An antibody against this site on the CATRA-Associated Small Protein domain-containing protein from Pseudonocardiaceae faces a mixed surface: helices crowded with aspartate and glutamate lie beside a loop bearing proline, leucine and methionine. It has to cover the greasy side chains without paying too much to strip water from the acids.

Target sequence: MLEREARNDALDVLDDLLGWELPSDRWPEVSARLTALAAAVRANDSAGVTAATVQLELISPLMGPGMGKEPTVPPTDAVREQQAEIVDSLRDKPDDDHPRTG

Starting antibody Fv: VH: QVQLVQSGAELKKPGSSVKVSCKASGYNFNIREVNWVKQAPGQGLEWIGRIMRVVLIPHYNQDFKDKATLTVDKSTNTAYMELSSLRSEDTAVYYCARLHQFRPSDWGQGTLVTVSS VL: DIQMTQSPSTLSASVGDRVTITCKASENIYKKLSWYQQKPGKAPKLLIYGASNLHTGVPSRFSGSGSGTDFTLTISSLQPDDFATYYCGQIYSVNSTFGQGTKVEVK

Co-folded model of the target and the binder:
């Protein structure tokens, strides 16, 4: 069972990611970090989820909007699919404040 | 449905400090990033800095790095800006804001900080 | 820091006028520019992001254009609600910066 803060932080960054625009060569880096997040979620590893979420936020446009590279593009279809799968996995895991209902 | 609600006006003496709060209100909304902006009386907008909710690493305008300290309390979903060693030129309205291009952006209502002898 | 210069500083206009405000960046910011509207005693509101994208709920009489260093905000037919001060702001560099503002007032 994942800690509520780890789950909520991951869901926040994953939702934010859908609105990112990054240079096209940065999306493979995002994909790698999503892969690490997915693995931590499957393992119910709250510390791993938090660490992977931090790594994901560090690559966001808000952390480095002045990187200078153009053009920037929205998420690829592959990244959107990775994001959706992780969100579904996080919604299927109960926590203290959001119990699953039938 | 998101509203950024800031703490109330402050009247402070030179040399003191002030801590301004910015809280998201509304259902299921967390502050993801918060920018702080200064507007001195009759003047334009001046960016102070930004802090991200998860990383909690602030980025400062060089002009404010020794003046402002940005923090986030995740448990209360509240961002804070502390201004130290207040002087008369710190008198301004201070805004918290989301300045993200790809999501709805909002500004708090502003907090007037008045520094006078 | 990237300097943002708006023109004009003040503009007198009548309801129905086409209003044009320009913003010039001291270096290439690509399309990382937003336009904001502010009324006295109120917080700024986002109008345009990414130089040309209309924010949800903003009337279609507002439009933005430009890239690189030269940007324009246009109000196709000024309405009474549009008398306000307008700011451009860049979020390309780590230090976001704003133009000095353009006050649109009643002629």
């Amino acid at each position: 069972m994942l800690e509520r803060e780890a789950r909520n932080d991951a869901l926040d960054v994953l939702d934010d990611l859908l609105g990112w625009e990054l240079p096209s060569d940065r999306w493979p880096e995002v994909s790698a970090r999503l892969t690490a997040l997915a693995a931590a979620v499957r393992a119910n590893d709250s510390a791993g989820v938090t660490a992977a979420t931090v790594q994901l936020e560090l690559i966001s446009p808000l952390m480095g909007p002045g990187m200078g590279k153009e053009p920037t593009v929205p998420p690829t279809d592959a990244v959107r699919e990775q994001q959706a799968e992780i969100v579904d996995s996080l919604r299927d895991k109960p926590d203290d404040d959001h119990p699953r209902t039938g | 449905q998101v509203q950024l609600v800031q703490s109330g006006a402050e009247l402070k003496k030179p040399g003191s400090s002030v801590k301004v709060s910015c809280k998201a209100s509304g259902y299921n909304f967390n502050i993801r990033e918060v920018n702080w902006v200064k507007q001195a009386p009759g003047q334009g907008l001046e960016w102070i800095g930004r802090i991200m909710r998860v990383v909690l690493i602030p980025h400062y305008n060089q002009d404010f790095k020794d003046k402002a300290t940005l923090t986030v309390d995740k448990s209360t979903n509240t961002a804070y800006m502390e201004l130290s060693s207040l002087r008369s030129e710190d008198t301004a309205v201070y805004y918290c804001a989301r300045l993200h291009q790809f999501r709805p952006s909002d500004w708090g209502q502003g907090t007037l900080v008045t520094v006078s002898s | 820091d990237i300097q943002m210069t708006q023109s004009p500083s003040t503009l007198s206009a009548s309801v129905g006028d086409r209003v044009t405000i320009t913003c010039k960046a001291s270096e290439n910011i690509y399309k990382k520019l937003s336009w904001y509207q502010q009324k006295p005693g109120k917080a700024p509101k986002l109008l345009i992001y990414g130089a040309s994208n209309l924010h949800t709920g903003v009337p279609s009489r507002f439009s933005g254009s430009g890239s690189g260093t030269d940007f324009t905000l246009t109000i196709s037919s000024l309405q009474p609600d549009d008398f306000a001060t307008y700011y451009c702001g860049q979020i390309y560099s780590v230090n976001s910066t704003f133009g000095q503002g353009t006050k649109v007032e009643v002629k």

All structures and binding outcomes here are computed predictions, with no affinity measurements behind them. Antibody residues are marked HC (heavy chain) or LC (light chain), unmarked residues belong to the target, and numbering is sequential along each chain. Each mutant is compared with the baseline, the best design so far.

HC Phe102, in CDR-H3, rests against Gly19 and Glu21. What is the net effect of HC Phe102Met on binding?

Result: No net effect is predicted, and the baseline stays. Methionine finds no lasting contact, suggesting that the ring contributes little.

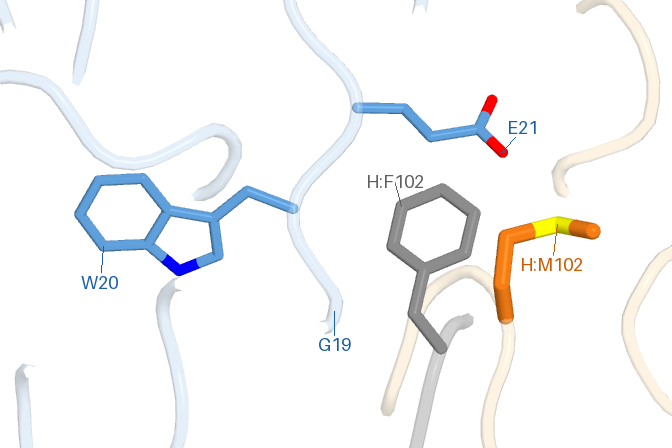
HC Phe102Met near Gly19 and Glu21, with the old side chain gray, the new one orange and target residues blue. In every panel, a dashed line is a polar contact in that particular model; only those that persist from model to model count as bonds in the text.

HC Met52 in CDR-H2 touches Glu57, Leu62 and Met63. In CDR-L1, LC Tyr30 meets Gly68 and Glu70, and LC Lys32 hydrogen-bonds to Thr72; LC Tyr92 in CDR-L3 touches Gly68. What happens with HC Met52Tyr + LC Tyr30Phe + LC Lys32Asn + LC Tyr92Phe?

Result: Predicted binding deteriorates. No reliable bound arrangement emerges, so lost light-chain hydrogen bonds are only a possible cause.

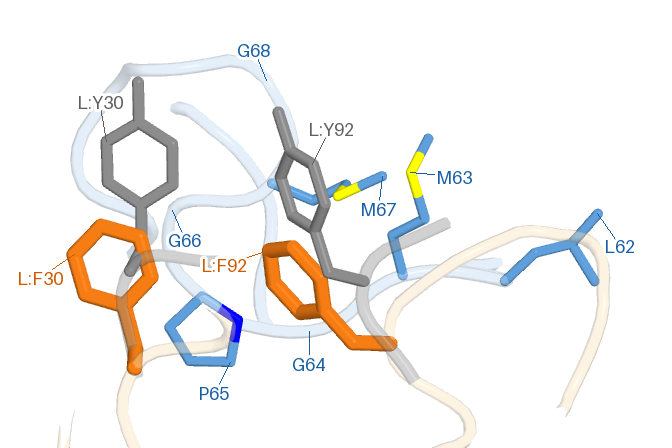
LC Tyr92Phe + LC Tyr30Phe beside the loop from Leu62 to Gly68.

HC Arg53 in CDR-H2 forms a salt bridge with Asp9, while LC Ile91 in CDR-L3 has no stable partner. HC Phe102 and LC Tyr92 sit as before. Will HC Arg53Asp + HC Phe102Asp + LC Ile91Phe + LC Tyr92Asn bind worse?

Result: Yes, it is predicted to. The antibody cannot be placed with confidence, though added carboxylates would plausibly be repelled by this acidic surface.

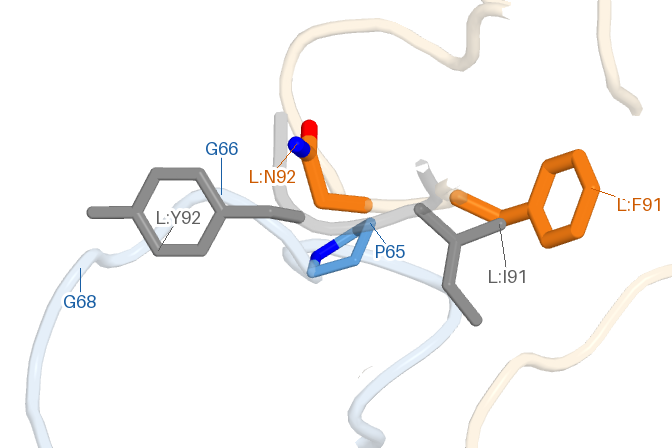
LC Tyr92Asn + LC Ile91Phe, laid onto the earlier pose near Pro65, Gly66 and Gly68.

HC Arg32 in CDR-H1 lies against Asp12 and Asp16 without a salt bridge, and HC Phe102 still meets Gly19 and Glu21. Does HC Arg32Leu + HC Phe102Met make the antibody stickier?

Result: Yes, stickier by prediction, and this becomes the baseline. Leucine keeps the aspartate contacts and adds Val13, while methionine touches Glu21. Since the methionine was neutral alone, leucine probably drives the gain by reaching a hydrophobic spot among the acids.

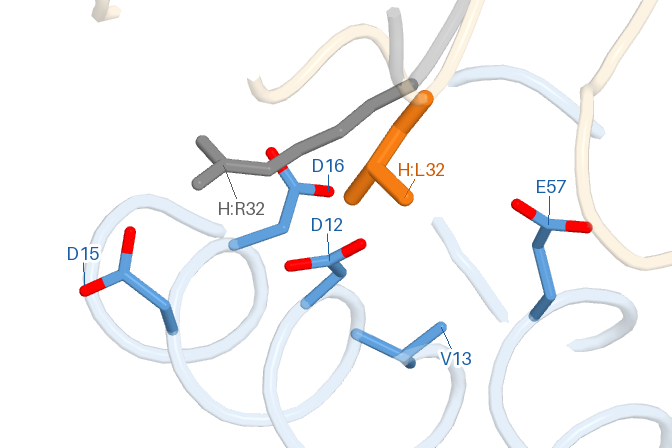
HC Arg32Leu beside Asp12, Val13 and Asp16.

HC Pro58 in CDR-H2 has no lasting hold on the target. What is the net effect of HC Pro58Thr?

Result: A net gain in predicted binding, so it is kept. Threonine makes no stable contact either, and HC Val54 loses its grip on Glu57. The contacts do not explain the gain.

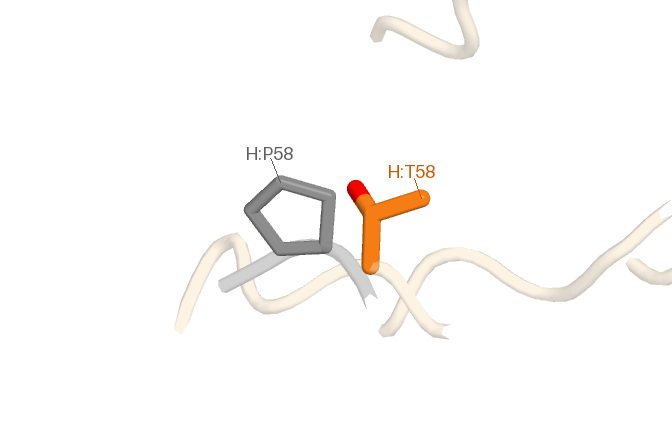
HC Pro58Thr, with no target residue near enough to draw.

HC Arg53 now forms salt bridges with Asp9 and Asp12. What happens to binding with HC Arg53Thr?

Result: It is expected to deteriorate sharply. Threonine only grazes Glu57. This isolated mutation suggests that a long, positive side chain is needed to pair with the aspartates.

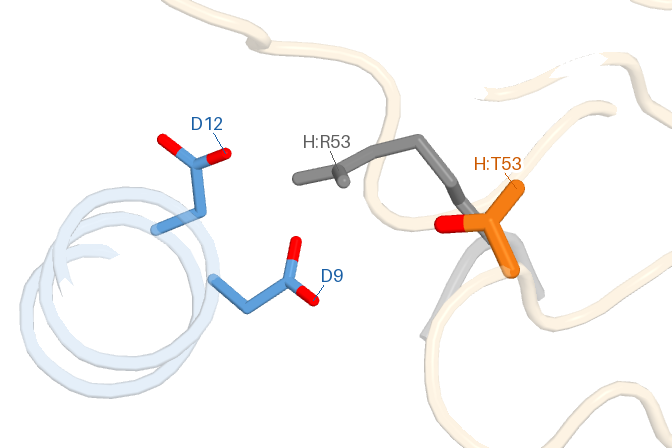
HC Arg53Thr with Asp9 and Asp12.

HC Met52 still lies against Glu57, Leu62 and Met63. Is HC Met52Tyr alone going to bind worse?

Result: No, better in the model, and it joins the baseline. Tyrosine keeps only the Met63 contact, so a favorable fit of ring against methionine may matter more than breadth. A mutation from a losing combination can thus help in another setting.

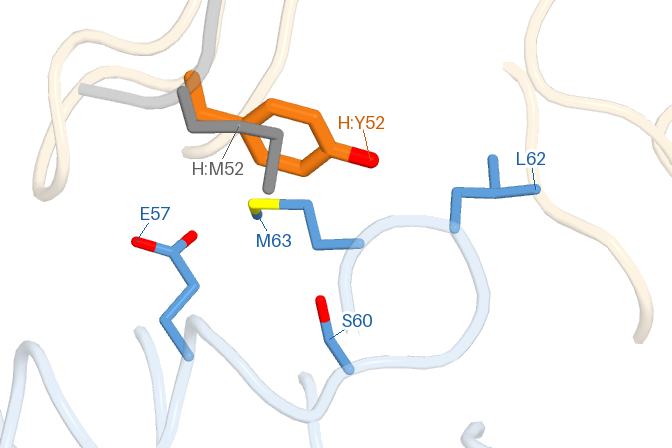
HC Met52Tyr among Glu57, Leu62 and Met63.

HC Arg103 in CDR-H3 pairs with Asp15 and touches Gly19. LC Tyr30 meets Glu70, LC Lys32 bonds to Glu21 and Thr72, and LC Tyr92 to the Gly68 backbone. Does HC Arg103Pro + LC Tyr30Gln + LC Lys32Arg + LC Tyr92Asn make the antibody stickier?

Result: No, it is predicted to be far less sticky. The antibody shifts, and although glutamine hydrogen-bonds to Gly68, the other new residues merely brush the target. Losing the Asp15 and Glu21 salt bridges may contribute, but no single mutation can be blamed.

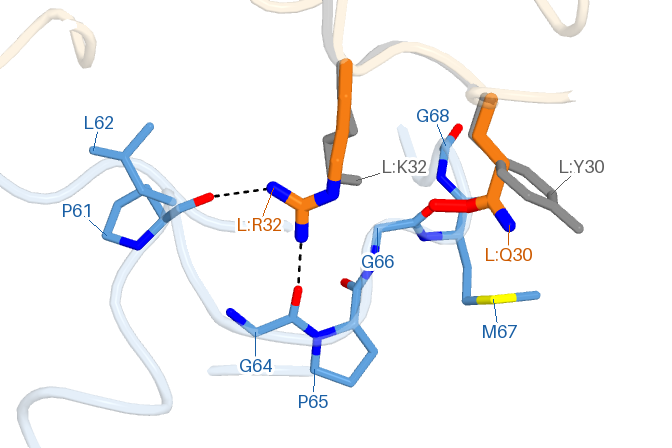
LC Lys32Arg + LC Tyr30Gln along Pro61 to Gly68, with the old antibody laid onto the new pose.

In CDR-H2, HC Val55 touches Val54, Glu57, Leu58 and Met63, and HC Ile57 touches Met63. HC Asn28 in CDR-H1 has no regular partner, and LC Tyr30 meets Glu70. What is the net effect of HC Asn28Ser + HC Val55Ser + HC Ile57Val + LC Tyr30Asn?

Result: A computed net gain, and all four carry forward. HC Ser55 keeps a backbone hydrogen bond to Glu57 and adds one from its side chain, while HC Val57 still meets Met63. LC Asn30 and LC Tyr92 hydrogen-bond to Glu70. Supplying donors to these glutamates plausibly helps, though the credit belongs to the set.

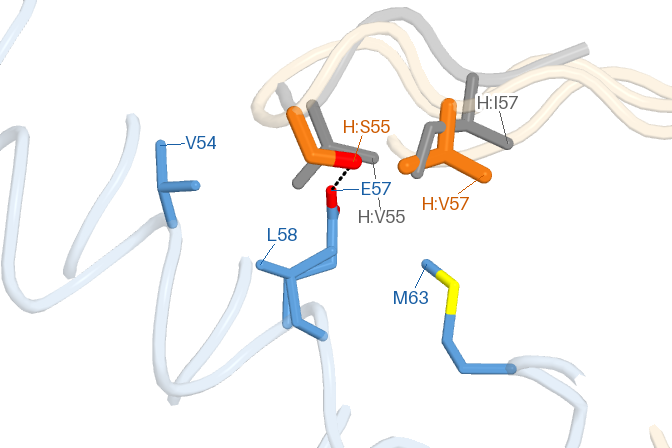
HC Val55Ser + HC Ile57Val with Val54, Glu57, Leu58 and Met63.

HC Asn30 in CDR-H1 just reaches Asp12. What happens to binding with HC Asn30Ser?

Result: Predicted binding stays level, and the baseline stands. Serine hydrogen-bonds to Asp12, perhaps only replacing a bond to water.

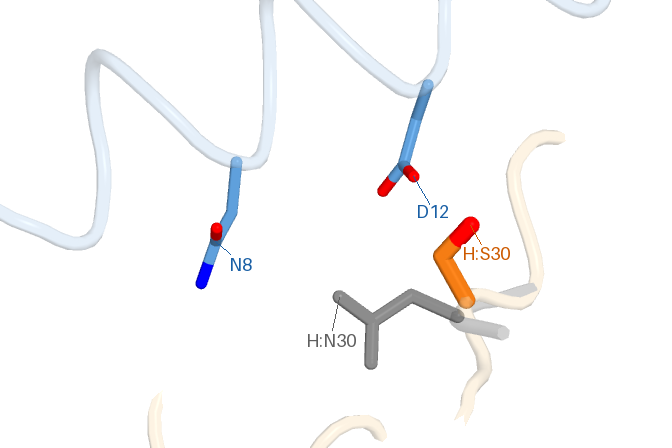
HC Asn30Ser near Asn8 and Asp12.

HC Tyr52 now rests on Glu57 and Met63, while LC Ser93 in CDR-L3 skims Leu62 and Met67. Will HC Tyr52Thr + LC Ser93Arg bind worse?

Result: Yes, far worse by prediction, with no dependable structure to inspect. Removing the ring, forcing a bulky charge beside hydrophobic residues, or both could be responsible.

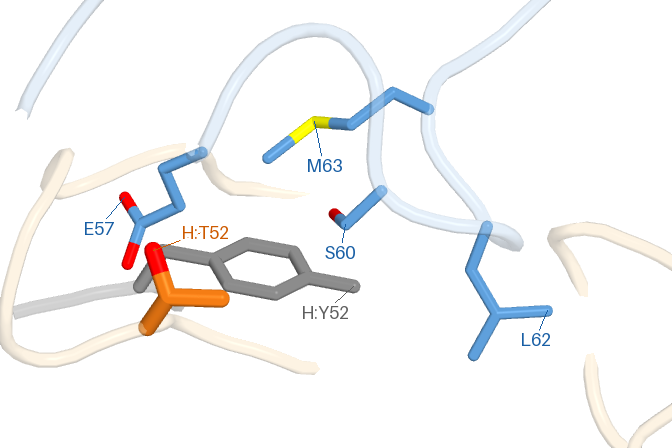
HC Tyr52Thr, laid onto the earlier pose near Glu57, Leu62 and Met63.

HC Gln101 in CDR-H3 grazes Glu21, Pro61 and Leu62. HC Tyr52 meets Glu57 and Met63, and LC Lys32 holds Glu21 and Thr72. Does HC Tyr52Trp + HC Gln101Met + LC Lys32Arg make the antibody stickier?

Result: No, much less sticky in the model. Yet tryptophan touches Glu57, Leu62 and Met63, methionine meets Pro61, and arginine preserves lysine's polar bonds. LC Asn30 loses its packing against Glu70, but the contacts hardly account for so large a drop.

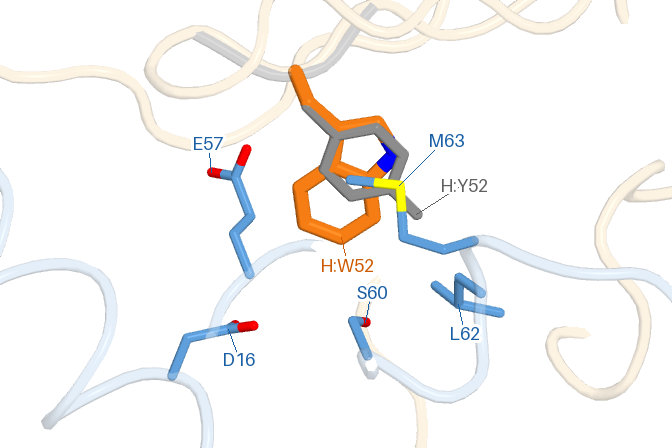
HC Tyr52Trp among Asp16, Glu57, Leu62 and Met63.

HC Glu33 in CDR-H1 sits near the likewise negative Asp16. HC Asn30 brushes Asp12, and LC Asn30 hydrogen-bonds to Glu70. What is the net effect of HC Asn30Ser + HC Glu33Val + LC Asn30Tyr?

Result: A net gain is predicted, giving a new baseline. Valine has no stable contact, serine grazes Asp12, and the restored tyrosine lies against Glu70. HC His100 and HC Gln101 now hydrogen-bond to Asp15 as HC Arg103 releases it. Relief of charge repulsion is a plausible cause, although the valine is not tested alone.

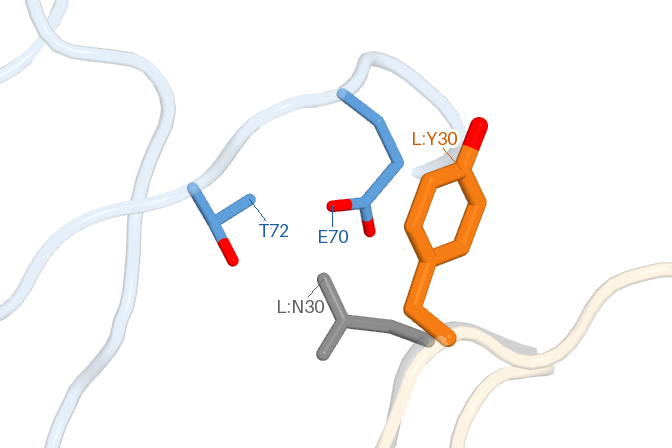
LC Asn30Tyr with Glu70 and Thr72.

HC Ser28 in CDR-H1 and HC Ser105 in CDR-H3 lack lasting contacts. LC Tyr30 meets Glu70, and LC Ile91 skims Leu62. What happens with HC Ser28Arg + HC Ser105Asp + LC Tyr30Asn + LC Ile91Leu?

Result: Binding is expected to stay level, so none is kept. The new arginine approaches the positive Arg91, and LC Lys32 loses a salt bridge with Glu70. Added packing against Glu57 and Gly68 may offset these costs.

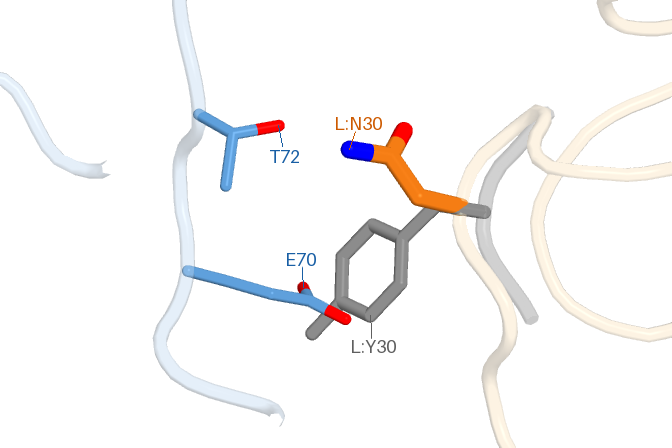
LC Tyr30Asn with Glu70 and Thr72.

LC Ile91 still only skims Leu62. Is LC Ile91Leu alone going to bind worse?

Result: No, about equally by prediction, and isoleucine stays. Leucine touches Leu62 just as lightly, so the change in branching probably matters little.

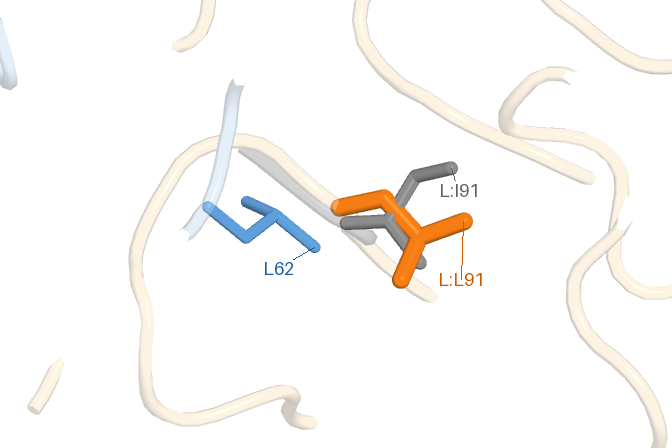
LC Ile91Leu beside Leu62.

HC Ser30 grazes Asp12, HC Tyr52 meets Glu57 and Met63, and HC Val57 also touches Met63. Does HC Ser30Thr + HC Tyr52Ile + HC Val57Tyr make the antibody stickier?

Result: No, it is computed to be less sticky. Threonine hydrogen-bonds to Asp12, isoleucine meets Glu57 and Leu62, and the new tyrosine touches Met63. However, HC Val54 leaves Val13 and Val54 of the target. That lost packing, or the missing ring at HC position 52, may outweigh the new contacts.

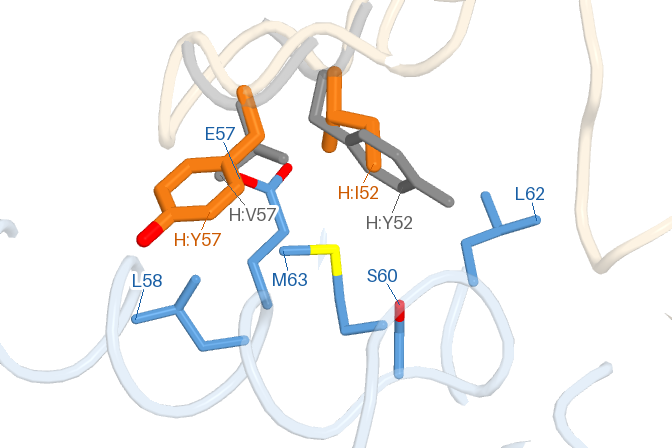
HC Tyr52Ile + HC Val57Tyr near Glu57, Leu62 and Met63.

The best design is therefore the baseline established by HC Asn30Ser + HC Glu33Val + LC Asn30Tyr, and it is predicted to bind far better than the start. Its light chain is back to the original, while HC carries Asn28Ser + Asn30Ser + Arg32Leu + Glu33Val + Met52Tyr + Val55Ser + Ile57Val + Pro58Thr + Phe102Met.

Final sequence: VH: QVQLVQSGAELKKPGSSVKVSCKASGYSFSILVVNWVKQAPGQGLEWIGRIYRVSLVTHYNQDFKDKATLTVDKSTNTAYMELSSLRSEDTAVYYCARLHQMRPSDWGQGTLVTVSS VL: DIQMTQSPSTLSASVGDRVTITCKASENIYKKLSWYQQKPGKAPKLLIYGASNLHTGVPSRFSGSGSGTDFTLTISSLQPDDFATYYCGQIYSVNSTFGQGTKVEVK

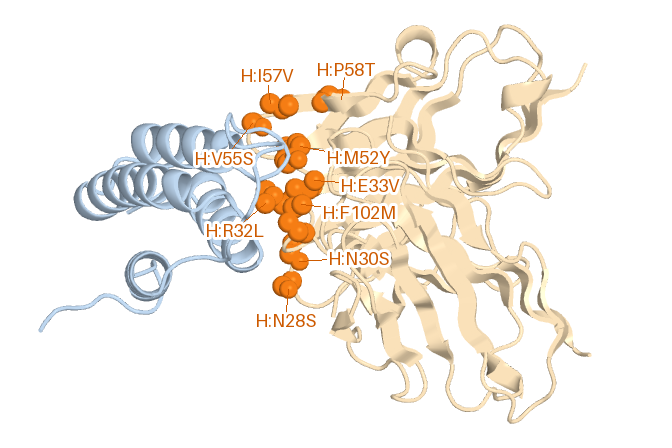
The final complex, with the target pale blue, the antibody pale orange and side chains that differ from the start as orange spheres.

On the acidic helices, the predictions favor positive charge where it forms salt bridges: HC Arg53 at Asp9 and Asp12, supported by framework HC Lys74. They also favor hydrogen-bond donors, with HC Ser55 at Glu57 and HC His100 and HC Gln101 at Asp15, and aliphatic HC Leu32 and HC Val54 over Val13. Along the loop, they favor aromatic HC Tyr52 against Met63, with HC Met102 covering Pro61 and Leu62, and LC Tyr30, LC Lys32 and LC Tyr92 gathered around Glu70. HC Thr58 is preferred to proline despite lacking a lasting contact. They argue against removing HC Arg53 and, less certainly because those mutations came in groups, against placing acids opposite the target's acids or replacing HC Tyr52, LC Lys32 or LC Tyr92.